# Mutating an antibody Fv against the ubiquitin-like domain of rice TFIID subunit 1

The target is the ubiquitin-like domain of transcription initiation factor TFIID subunit 1 from Oryza sativa subsp. japonica.

Target sequence: MTAIVMTLGGKGVKFLVNAEETPLSVKSKASKKLEFKPSEKIKLFCSGKELQDDISLAMQNVRPNSILHVVRTEIHL

Starting Fv, numbered sequentially along each chain: VH: DVKLQESGGGLVQPGGSLKLSCAASGFTFSDYHMSWVRQTPEKRLEWVAYIAAKDGFIYYPDTVKGRFTISRDNAKNTLYLQMNSLKEDTAMYYCARDNKYSLDYYIMDVWGAGTTVTVSS VL: DIQMTQSPSSLSASLGGKVTITCKASQDISNYLAWYQHKPGKGPRLLIHYASKLQPGIPSRFSGSGSGRDYSFSISNLEPEDIATYYCLQNFYSRTFGGGTKLEIK

Structure prediction before any mutation:
């Protein structure tokens, strides 16, 4: 299925994702395409809820063409 | 004519609460993300709240997280900011029309004239 | 968060002259940078978005340039109406404003 990842800057990127994928897998794909640094953490939100990294997209009610908002944070090394 | 008008500012005591409103007109309000931005007495601009157009996504910076609540009523073309546990929050508060999902290159393009919040003991 | 360092904090210039204001980001922001004009009693006015794209209705004497971390904003042929405080804003991630530049015309 397709998911749309949106930054707070408003840039949207479409991904082909598997319903059995986890948010952690989607975060990895988004980080590569949006060129985030390896030291940066990101959070994904769908329908106002932060997605849990260890639960599949389907189990968290992510549907075809869902909008996933990405919010990044810097981490101190 | 695109317009935003804030209201509800005033004088409050530390620890108090206040709810701001922003009336929007001249555009399809439900298509736009909306933001609140404040200007401190030191003239610094700080983004304090963001609400997405359609999907319930909300974001706060850590300085106000847990104390401020942004909401919108698309039927009334109105944006709200509920402010609780007020402390170092004295500022001019601006309502701003932010991006929308289909356009990636516009940013807070229309602002209101602001409403003043003063937190004073 | 992305830090924005705006310089100078204030400046004074003659009518008809040219001024340049800079903003430096703490990381690459890929041209997700805007410039605002702010006058007392009014809301900020968006002049330029995406580093160099002039908003409709803004005079062409306003311009922006830059890339990566380093961005510039210029006003040529200064007019009395240009007396204001100017702010940069990054919108690559979150929204972070520069500290502002107060422009006076002598």
């Amino acid at each position: 299925m397709t998911a749309i990842v949106m930054t707070l800057g408003g840039k949207g990127v479409k991904f082909l994702v598997n319903a059995e994928e986890t948010p952690l897998s989607v975060k990895s794909k988004a980080s590569k395409k949006l060129e985030f640094k390896p030291s940066e953490k990101i959070k994904l939100f769908c329908s106002g809820k932060e997605l849990q990294d260890d639960i599949s997209l389907a189990m968290q009610n992510v549907r075809p063409n869902s909008i996933l908002h990405v919010v990044r944070t810097e981490i101190h090394l | 004519d695109v317009k935003l008008q804030e209201s509800g500012g005033g004088l409050v005591q530390p620890g108090g609460s206040l709810k701001l409103s922003c009336a929007a007109s001249g555009f399809t309000f439900s298509d736009y993300h909306m933001s609140w931005v404040r200007q401190t007495p030191e003239k610094r601009l700080e983004w304090v709240a963001y609400i997405a157009a359609k999907d319930g996504f909300i974001y706060y910076p850590d300085t106000v997280k847990g104390r401020f609540t942004i909401s919108r009523d698309n039927a009334k073309n109105t944006l709200y900011l509920q402010m609780n546990s007020l402390k170092e929050d004295t500022a001019m508060y601006y309502c701003a029309r932010d991006n929308k999902y289909s356009l990636d290159y516009y940013i807070m393009d229309v602002w209101g004239a602001g409403t003043t919040v003063t937190v004073s003991s | 968060d992305i830090q924005m360092t705006q310089s100078p904090s204030s400046l004074s210039a003659s009518l008809g002259g040219k001024v340049t204001i800079t903003c430096k980001a703490s990381q690459d922001i890929s041209n997700y940078l805007a410039w605002y004009q702010h006058k007392p009693g009014k809301g900020p006015r968006l002049l330029i978005h995406y580093a160099s794209k002039l908003q409709p209705g803004i005079p062409s004497r306003f311009s922006g340039s830059g890339s990566g971390r380093d961005y510039s904003f210029s006003i040529s042929n200064l007019e009395p109406e240009d007396i204001a405080t100017y702010y940069c804003l990054q919108n690559f991630y979150s929204r972070t404003f520069g500290g502002g530049t107060k422009l006076e015309i002598k």

All structures and binding outcomes described here are computed predictions, and none has been measured.

## Heavy-chain L103->E and Y106->R, light-chain F92->Y

With these mutations, the binder is predicted to hold the target about as tightly as the starting Fv, which remains the working design.

The pose shifts. Light-chain F92 only grazes target T7 and G9, whereas the tyrosine packs against and hydrogen-bonds to target E40 and R72. Heavy-chain positions 103 and 106, previously without stable contacts, form backbone hydrogen bonds with target K11 and G9, respectively. Several costs may cancel these gains: heavy-chain R106 brings positive charge near target R72, light-chain Y93 loses its hydrogen bond to that residue, and heavy-chain F57 leaves target V71.

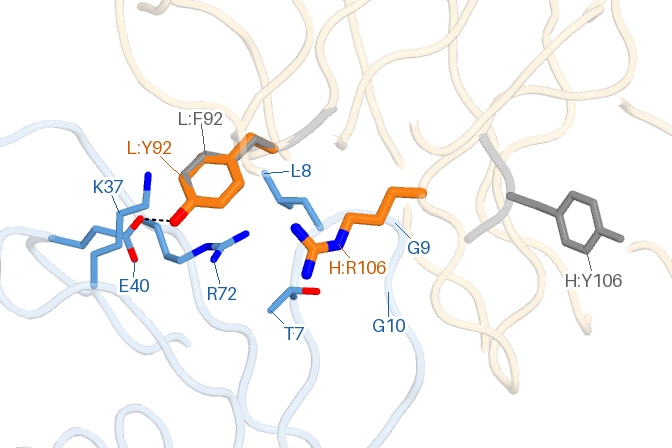
Heavy-chain Y106->R and light-chain F92->Y near target G9, E40 and R72, with the old binder overlaid on the new pose (old side chains gray, new ones orange, target residues blue). Throughout, dashed lines are the polar contacts of just the one model drawn; some don't hold up in repeat predictions, and the text doesn't count them.

## Heavy-chain Y59->R and D104->M, light-chain S94->G

Modelled with the target, this mutant is seemingly a weaker binder.

Heavy-chain Y59, in CDR-H2, rests against target L8 and V71, while the other two residues make only glancing contact. A charged arginine may suit that nonpolar patch poorly, but the mutant has no reliable pose against which to check this.

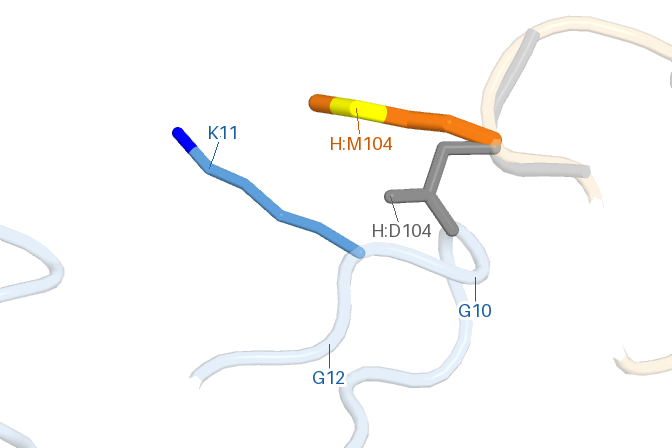
Heavy-chain D104->M near target G10, K11 and G12, overlaid on the working design's pose.

## Heavy-chain A52->W, light-chain N91->E and F92->G

These mutations may, by prediction, make the binder less potent at binding than the working design.

Heavy-chain A52 brushes target H69, and both light-chain residues skim the target loop at G9. The new contacts are uncertain. Tryptophan could crowd a site that accommodates alanine, while glutamate adds charge to CDR-L3 and glycine could loosen it.

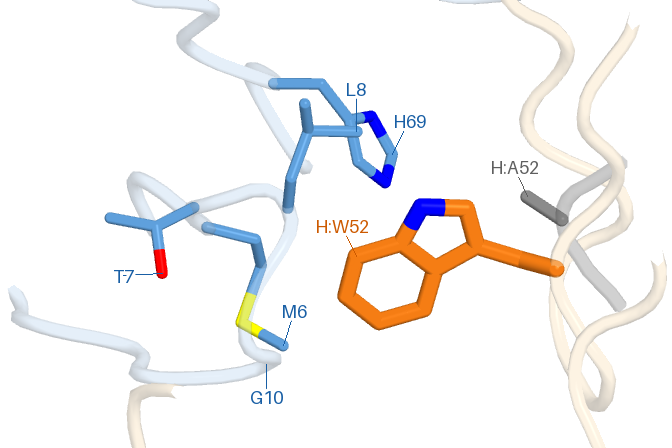
Heavy-chain A52->W beside target M6, L8 and H69.

## Heavy-chain Y101->L and L103->Y, light-chain R95->S

Predicted binding is impaired under these mutations.

In the working design, heavy-chain Y101 lies against target I67, light-chain R95 hydrogen-bonds to the backbone of target L8, and heavy-chain L103 has no lasting contact. The mutant cannot be placed with confidence, but the shorter leucine and serine may fail to reach the old partners.

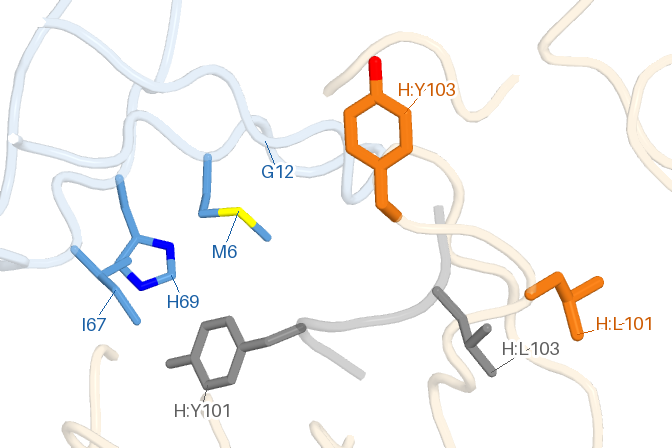
Heavy-chain Y101->L and L103->Y near target M6, G12 and I67, superimposed on the working design's pose.

## Heavy-chain N99->T, light-chain Q27->Y and Y93->W

With these mutations, the modelled binder appears to grip the target less tightly.

Of the original residues, only light-chain Y93 is firmly engaged, touching target V71 and R72 and hydrogen-bonding to the latter's backbone. Tryptophan is larger and lacks the hydroxyl, so it may disturb this arrangement, although no dependable pose emerges.

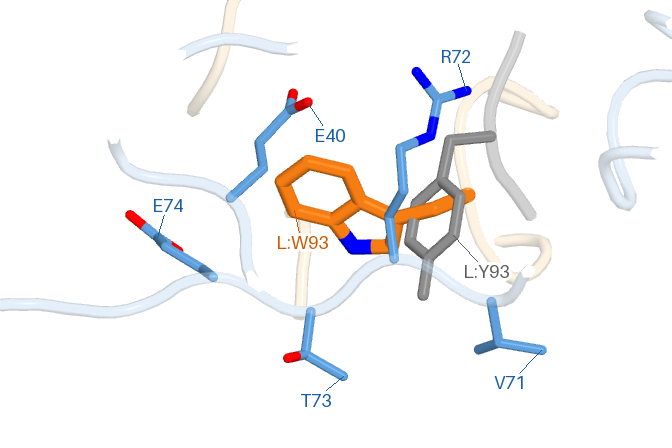
Light-chain Y93->W beside target V71, R72 and T73.

## Heavy-chain A52->T and G56->S, light-chain N91->S

This mutant is a weaker binder in the model.

Heavy-chain A52 and G56 lightly touch target H69 and G48, respectively, and light-chain N91 grazes target G9. The mutant's placement is unresolved, and these faint contacts do not explain the loss.

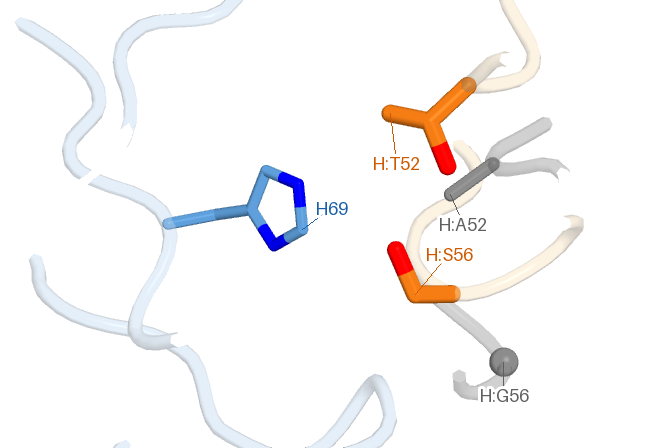
Heavy-chain A52->T and G56->S near target H69.

## Heavy-chain H33->D, K54->Y and K100->S

These mutations are expected to leave the binder less able to bind than the working design.

None of the original residues contacts the target steadily, and the mutant has no trustworthy pose, so contacts offer no explanation. Removing two lysines and adding an aspartate does make the loops more negative, which might contribute.

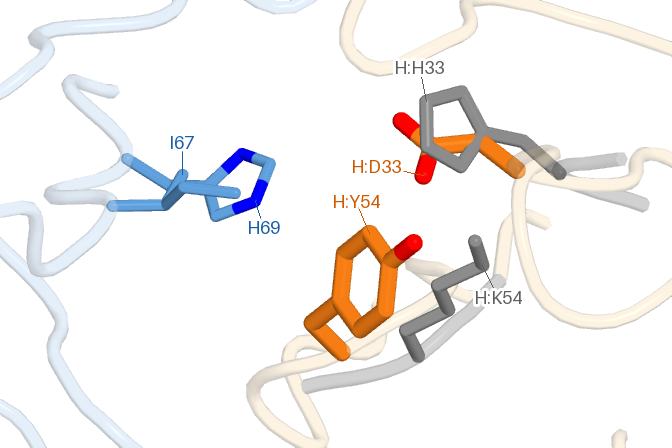
Heavy-chain H33->D and K54->Y with target I67 and H69.

## Heavy-chain D55->Y and D104->Y, light-chain R95->T

Computed binding is impaired in this mutant.

Two hydrogen-bonding side chains are replaced: heavy-chain D55, which pairs with target H69, and light-chain R95, which reaches the backbone of target L8. Heavy-chain D104 merely skirts target G10 to G12. Losing those bonds is a plausible cause, though the new contacts cannot be assigned.

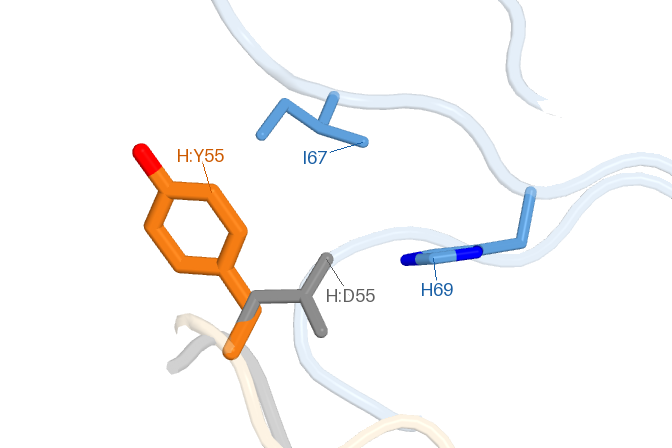
Heavy-chain D55->Y beside target I67 and H69, overlaid on the working design's pose.

## Light-chain F92->N, Y93->L and R95->Y

With these CDR-L3 mutations, the binder is predicted to bind far more tightly, and the mutant becomes the working design.

Light-chain Y93 touches only target V71 and R72. In a shifted pose, the leucine keeps both, adds target T7, F36, I42 and V70, and pairs its backbone with that of R72. Its compact, branched side chain seems to suit this largely hydrophobic cluster.

Light-chain N92 trades phenylalanine's faint contacts for packing against target F36 and hydrogen bonds to target R72 from both backbone and side chain. Light-chain Y95 replaces arginine's bond to the target L8 backbone with one to the G9 backbone and lies against both residues. Glycine, lacking a side chain, can let a ring approach closely.

Elsewhere, heavy-chain F57 and Y59 leave target L8, and Y59 meets target F45. Heavy-chain D62 bonds through its backbone to target E74, despite their like charges. Because the mutations arrive together, none can take sole credit.

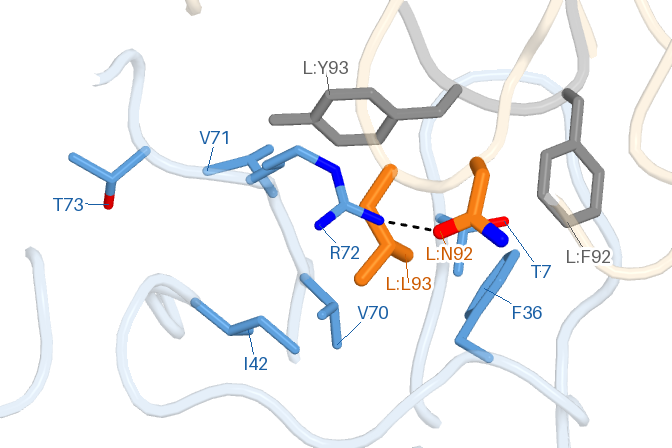
Light-chain F92->N and Y93->L among target T7, F36, I42, V70, V71 and R72.

## Heavy-chain Y50->W and Y101->V, light-chain N92->K

Modelled in complex, this mutant seems a much weaker binder than the new working design.

Light-chain N92 hydrogen-bonds to target R72, which a lysine could repel. The heavy-chain tyrosines pack against target L8 and I67, respectively, where tryptophan may be too large and valine too short. Without a reliable pose, all of this remains inference.

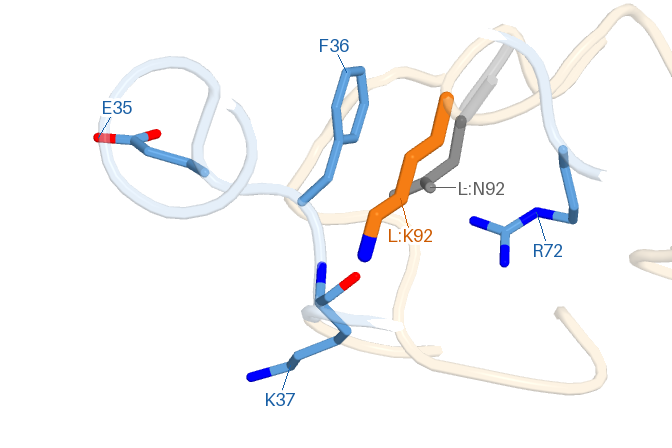
Light-chain N92->K near target F36, K37 and R72, superimposed on the working design's pose.

## Heavy-chain D55->Y, L103->E and Y106->S

The model suggests that these mutations render the binder far less potent at binding.

Heavy-chain L103 now lies against target V13 and G12, where a charge may be unwelcome, and heavy-chain Y106 brushes target G9 and G10. The mutant's contacts are uncertain. Both mutants carrying heavy-chain D55->Y fare worse, which is consistent with a useful hydrogen bond from the aspartate to target H69.

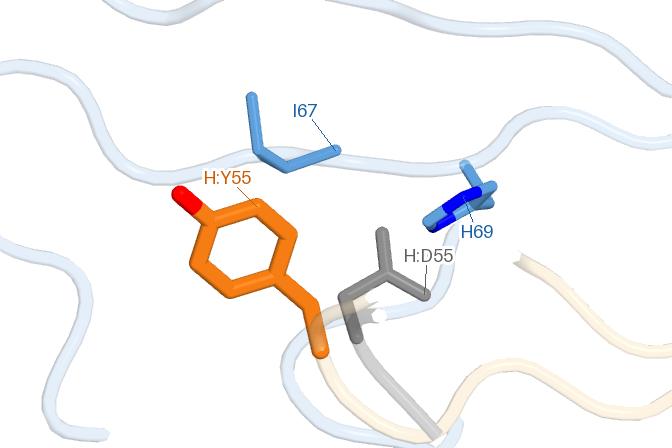
Heavy-chain D55->Y next to target I67 and H69.

## Heavy-chain F57->P and L103->I, light-chain N92->H

Predicted binding is severely impaired under these mutations.

Heavy-chain F57 covers target F45, H69 and V71 on the strands. Proline offers no comparable flat surface and may bend CDR-H2. The other mutations could disturb light-chain N92's bonds to target R72 and heavy-chain L103's fit against target G12 and V13. No convincing pose distinguishes these possibilities.

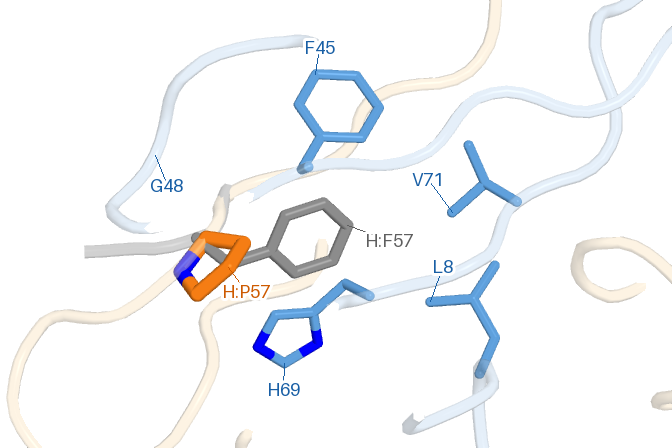
Heavy-chain F57->P near target F45, H69 and V71, overlaid on the working design's pose.

## Heavy-chain H33->S, A52->S and L103->T

With these mutations, the modelled binder appears to bind more tightly, and all three are carried into the working design.

The mutated sites gain no contacts. Heavy-chain S33 loses histidine's slight touch on target M6, heavy-chain S52 grazes target H69 as alanine does, and heavy-chain T103 exchanges packing against target G12 and V13 for light contact with K11 and G12.

The gains occur around target L8. Heavy-chain F57 packs against it again, and heavy-chain Y50 and N99 hydrogen-bond to its backbone, with N99 giving up a bond to target G10. The small polar side chains may together help their neighbours settle around this loop.

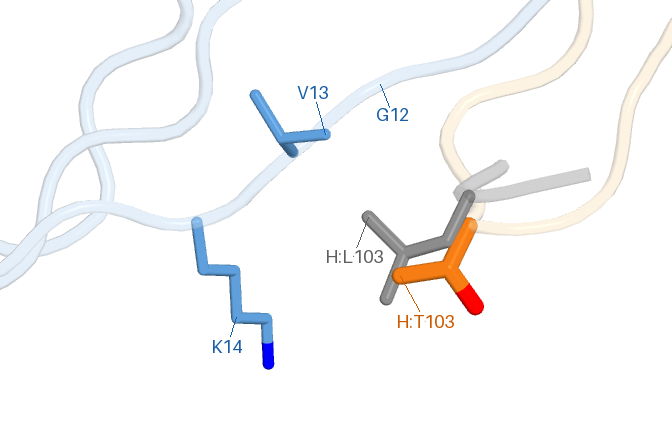
Heavy-chain L103->T beside target G12, V13 and K14.

## Heavy-chain Y50->L and Y106->S, light-chain Y95->T

This mutant is computed to be a far weaker binder.

All three tyrosines engage one target loop. Heavy-chain Y50 and light-chain Y95 pack against target L8 and bond to the loop's backbone, while heavy-chain Y106 pairs backbone to backbone with target G10. The mutant's pose is unresolved, but leucine cannot replace a hydroxyl, and threonine probably lacks the reach.

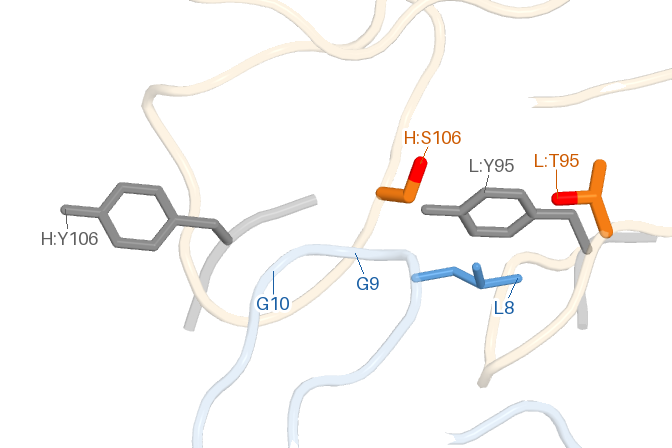
Light-chain Y95->T and heavy-chain Y106->S around target L8, G9 and G10.

## Light-chain N92->Y, L93->Y and Y95->R

These mutations are predicted to make the binder much less effective at binding than the working design.

Light-chain positions 93 and 95 revert to their starting residues, and position 92 is aromatic again. No reliable pose results. The loss plausibly reflects giving up asparagine's side-chain bond to target R72, leucine's hydrophobic contacts and tyrosine's hold on target L8 and G9.

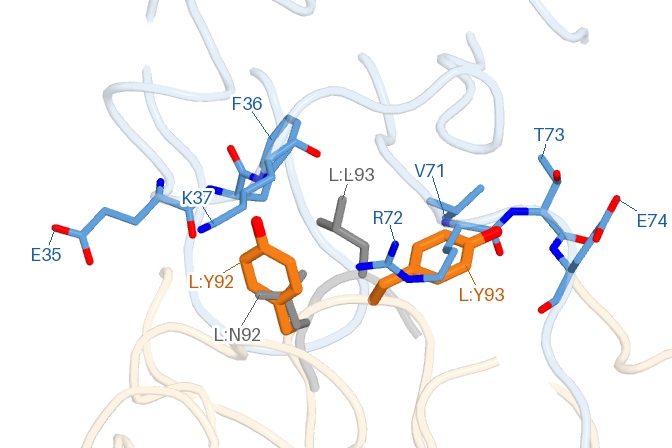
Light-chain N92->Y and L93->Y near target F36, V71 and R72, superimposed on the working design's pose.

## Heavy-chain Y101->L, light-chain N92->E and L93->W

Modelled binding is greatly impaired in this mutant.

Light-chain W93 retains only target F36 and R72 from leucine's partners, suggesting that it is too bulky to enter the cluster. Light-chain E92 loses asparagine's hydrogen bonds and only grazes target R72 and E35, so a charge opposite to arginine's does not guarantee a salt bridge. Heavy-chain L101 keeps target I67 but loses M6. Hydrogen bonds from the heavy chain to the target backbone at T7, L8 and G12 also disappear.

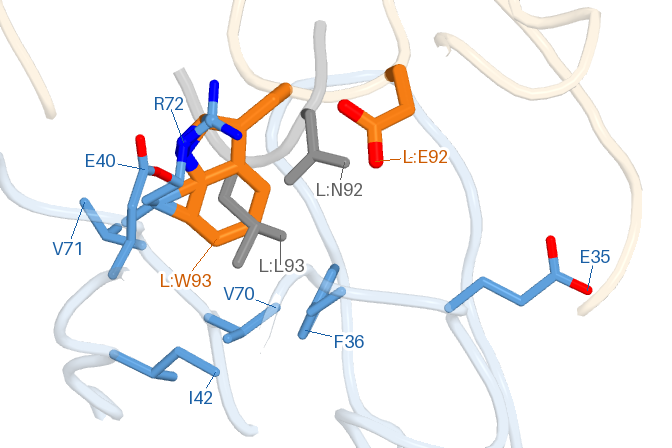
Light-chain N92->E and L93->W with target E35, F36, I42, V70 and R72.

## Heavy-chain Y105->F, light-chain N91->G and L93->F

With these mutations, the binder is expected to bind far less tightly.

Heavy-chain F105 preserves tyrosine's packing against target G10, and light-chain position 91 remains marginal. Light-chain F93, however, touches only target R72 and loses leucine's backbone bond. Since phenylalanine is also hydrophobic, shape is the likelier problem. Heavy-chain W47 gains contact with target L8, but heavy-chain F57 leaves it, and heavy-chain Y50 and S102 lose their bonds to target L8 and G12.

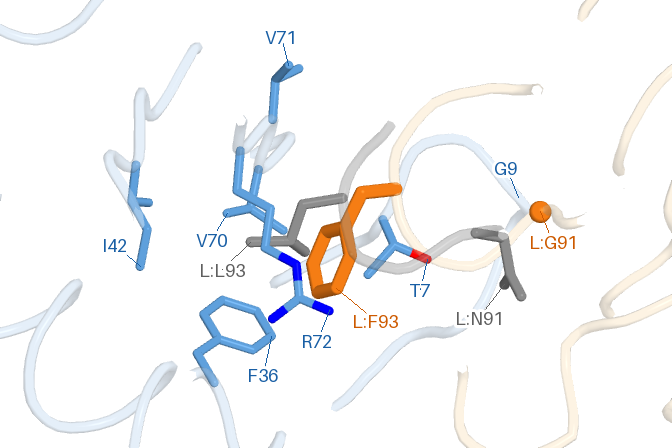
Light-chain N91->G and L93->F near target G9, F36, I42, V70 and R72.

## What this target wants from a binder

The best design combines light-chain F92->N, Y93->L and R95->Y with heavy-chain H33->S, A52->S and L103->T. It is predicted to bind far better than the starting Fv, with moderate confidence in the modelled interface.

Final sequence: VH: DVKLQESGGGLVQPGGSLKLSCAASGFTFSDYSMSWVRQTPEKRLEWVAYISAKDGFIYYPDTVKGRFTISRDNAKNTLYLQMNSLKEDTAMYYCARDNKYSTDYYIMDVWGAGTTVTVSS VL: DIQMTQSPSSLSASLGGKVTITCKASQDISNYLAWYQHKPGKGPRLLIHYASKLQPGIPSRFSGSGSGRDYSFSISNLEPEDIATYYCLQNNLSYTFGGGTKLEIK

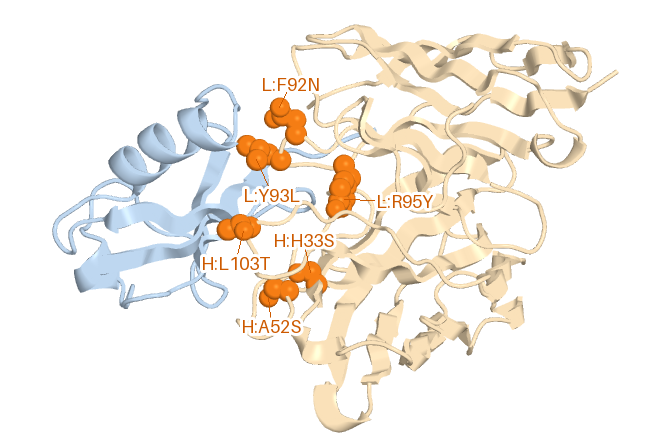
The final complex, with the target pale blue, the binder pale orange and side chains that differ from the start as orange spheres.

The predictions favor a branched aliphatic side chain, leucine, at light-chain position 93 to reach target F36, I42 and V70, beside a small neutral hydrogen-bonding residue, light-chain N92, for target R72. Around target L8 and G9, they favor side chains that both pack and bond to backbone: light-chain Y95 and heavy-chain Y50 and N99. On the target's strands, the aromatic heavy-chain F57, Y59 and Y101 together cover F45, I67, H69 and V71, while heavy-chain D55 supplies a polar partner for H69. Small polar residues at heavy-chain positions 33, 52 and 103 appear to help as a group.

The predictions argue against aromatic rings at light-chain position 93, charged or bulky replacements for light-chain N92, shortening the tyrosines around target L8, and giving up heavy-chain D55 or F57. Every mutant changes several residues, so each single-position preference is an inference from combinations.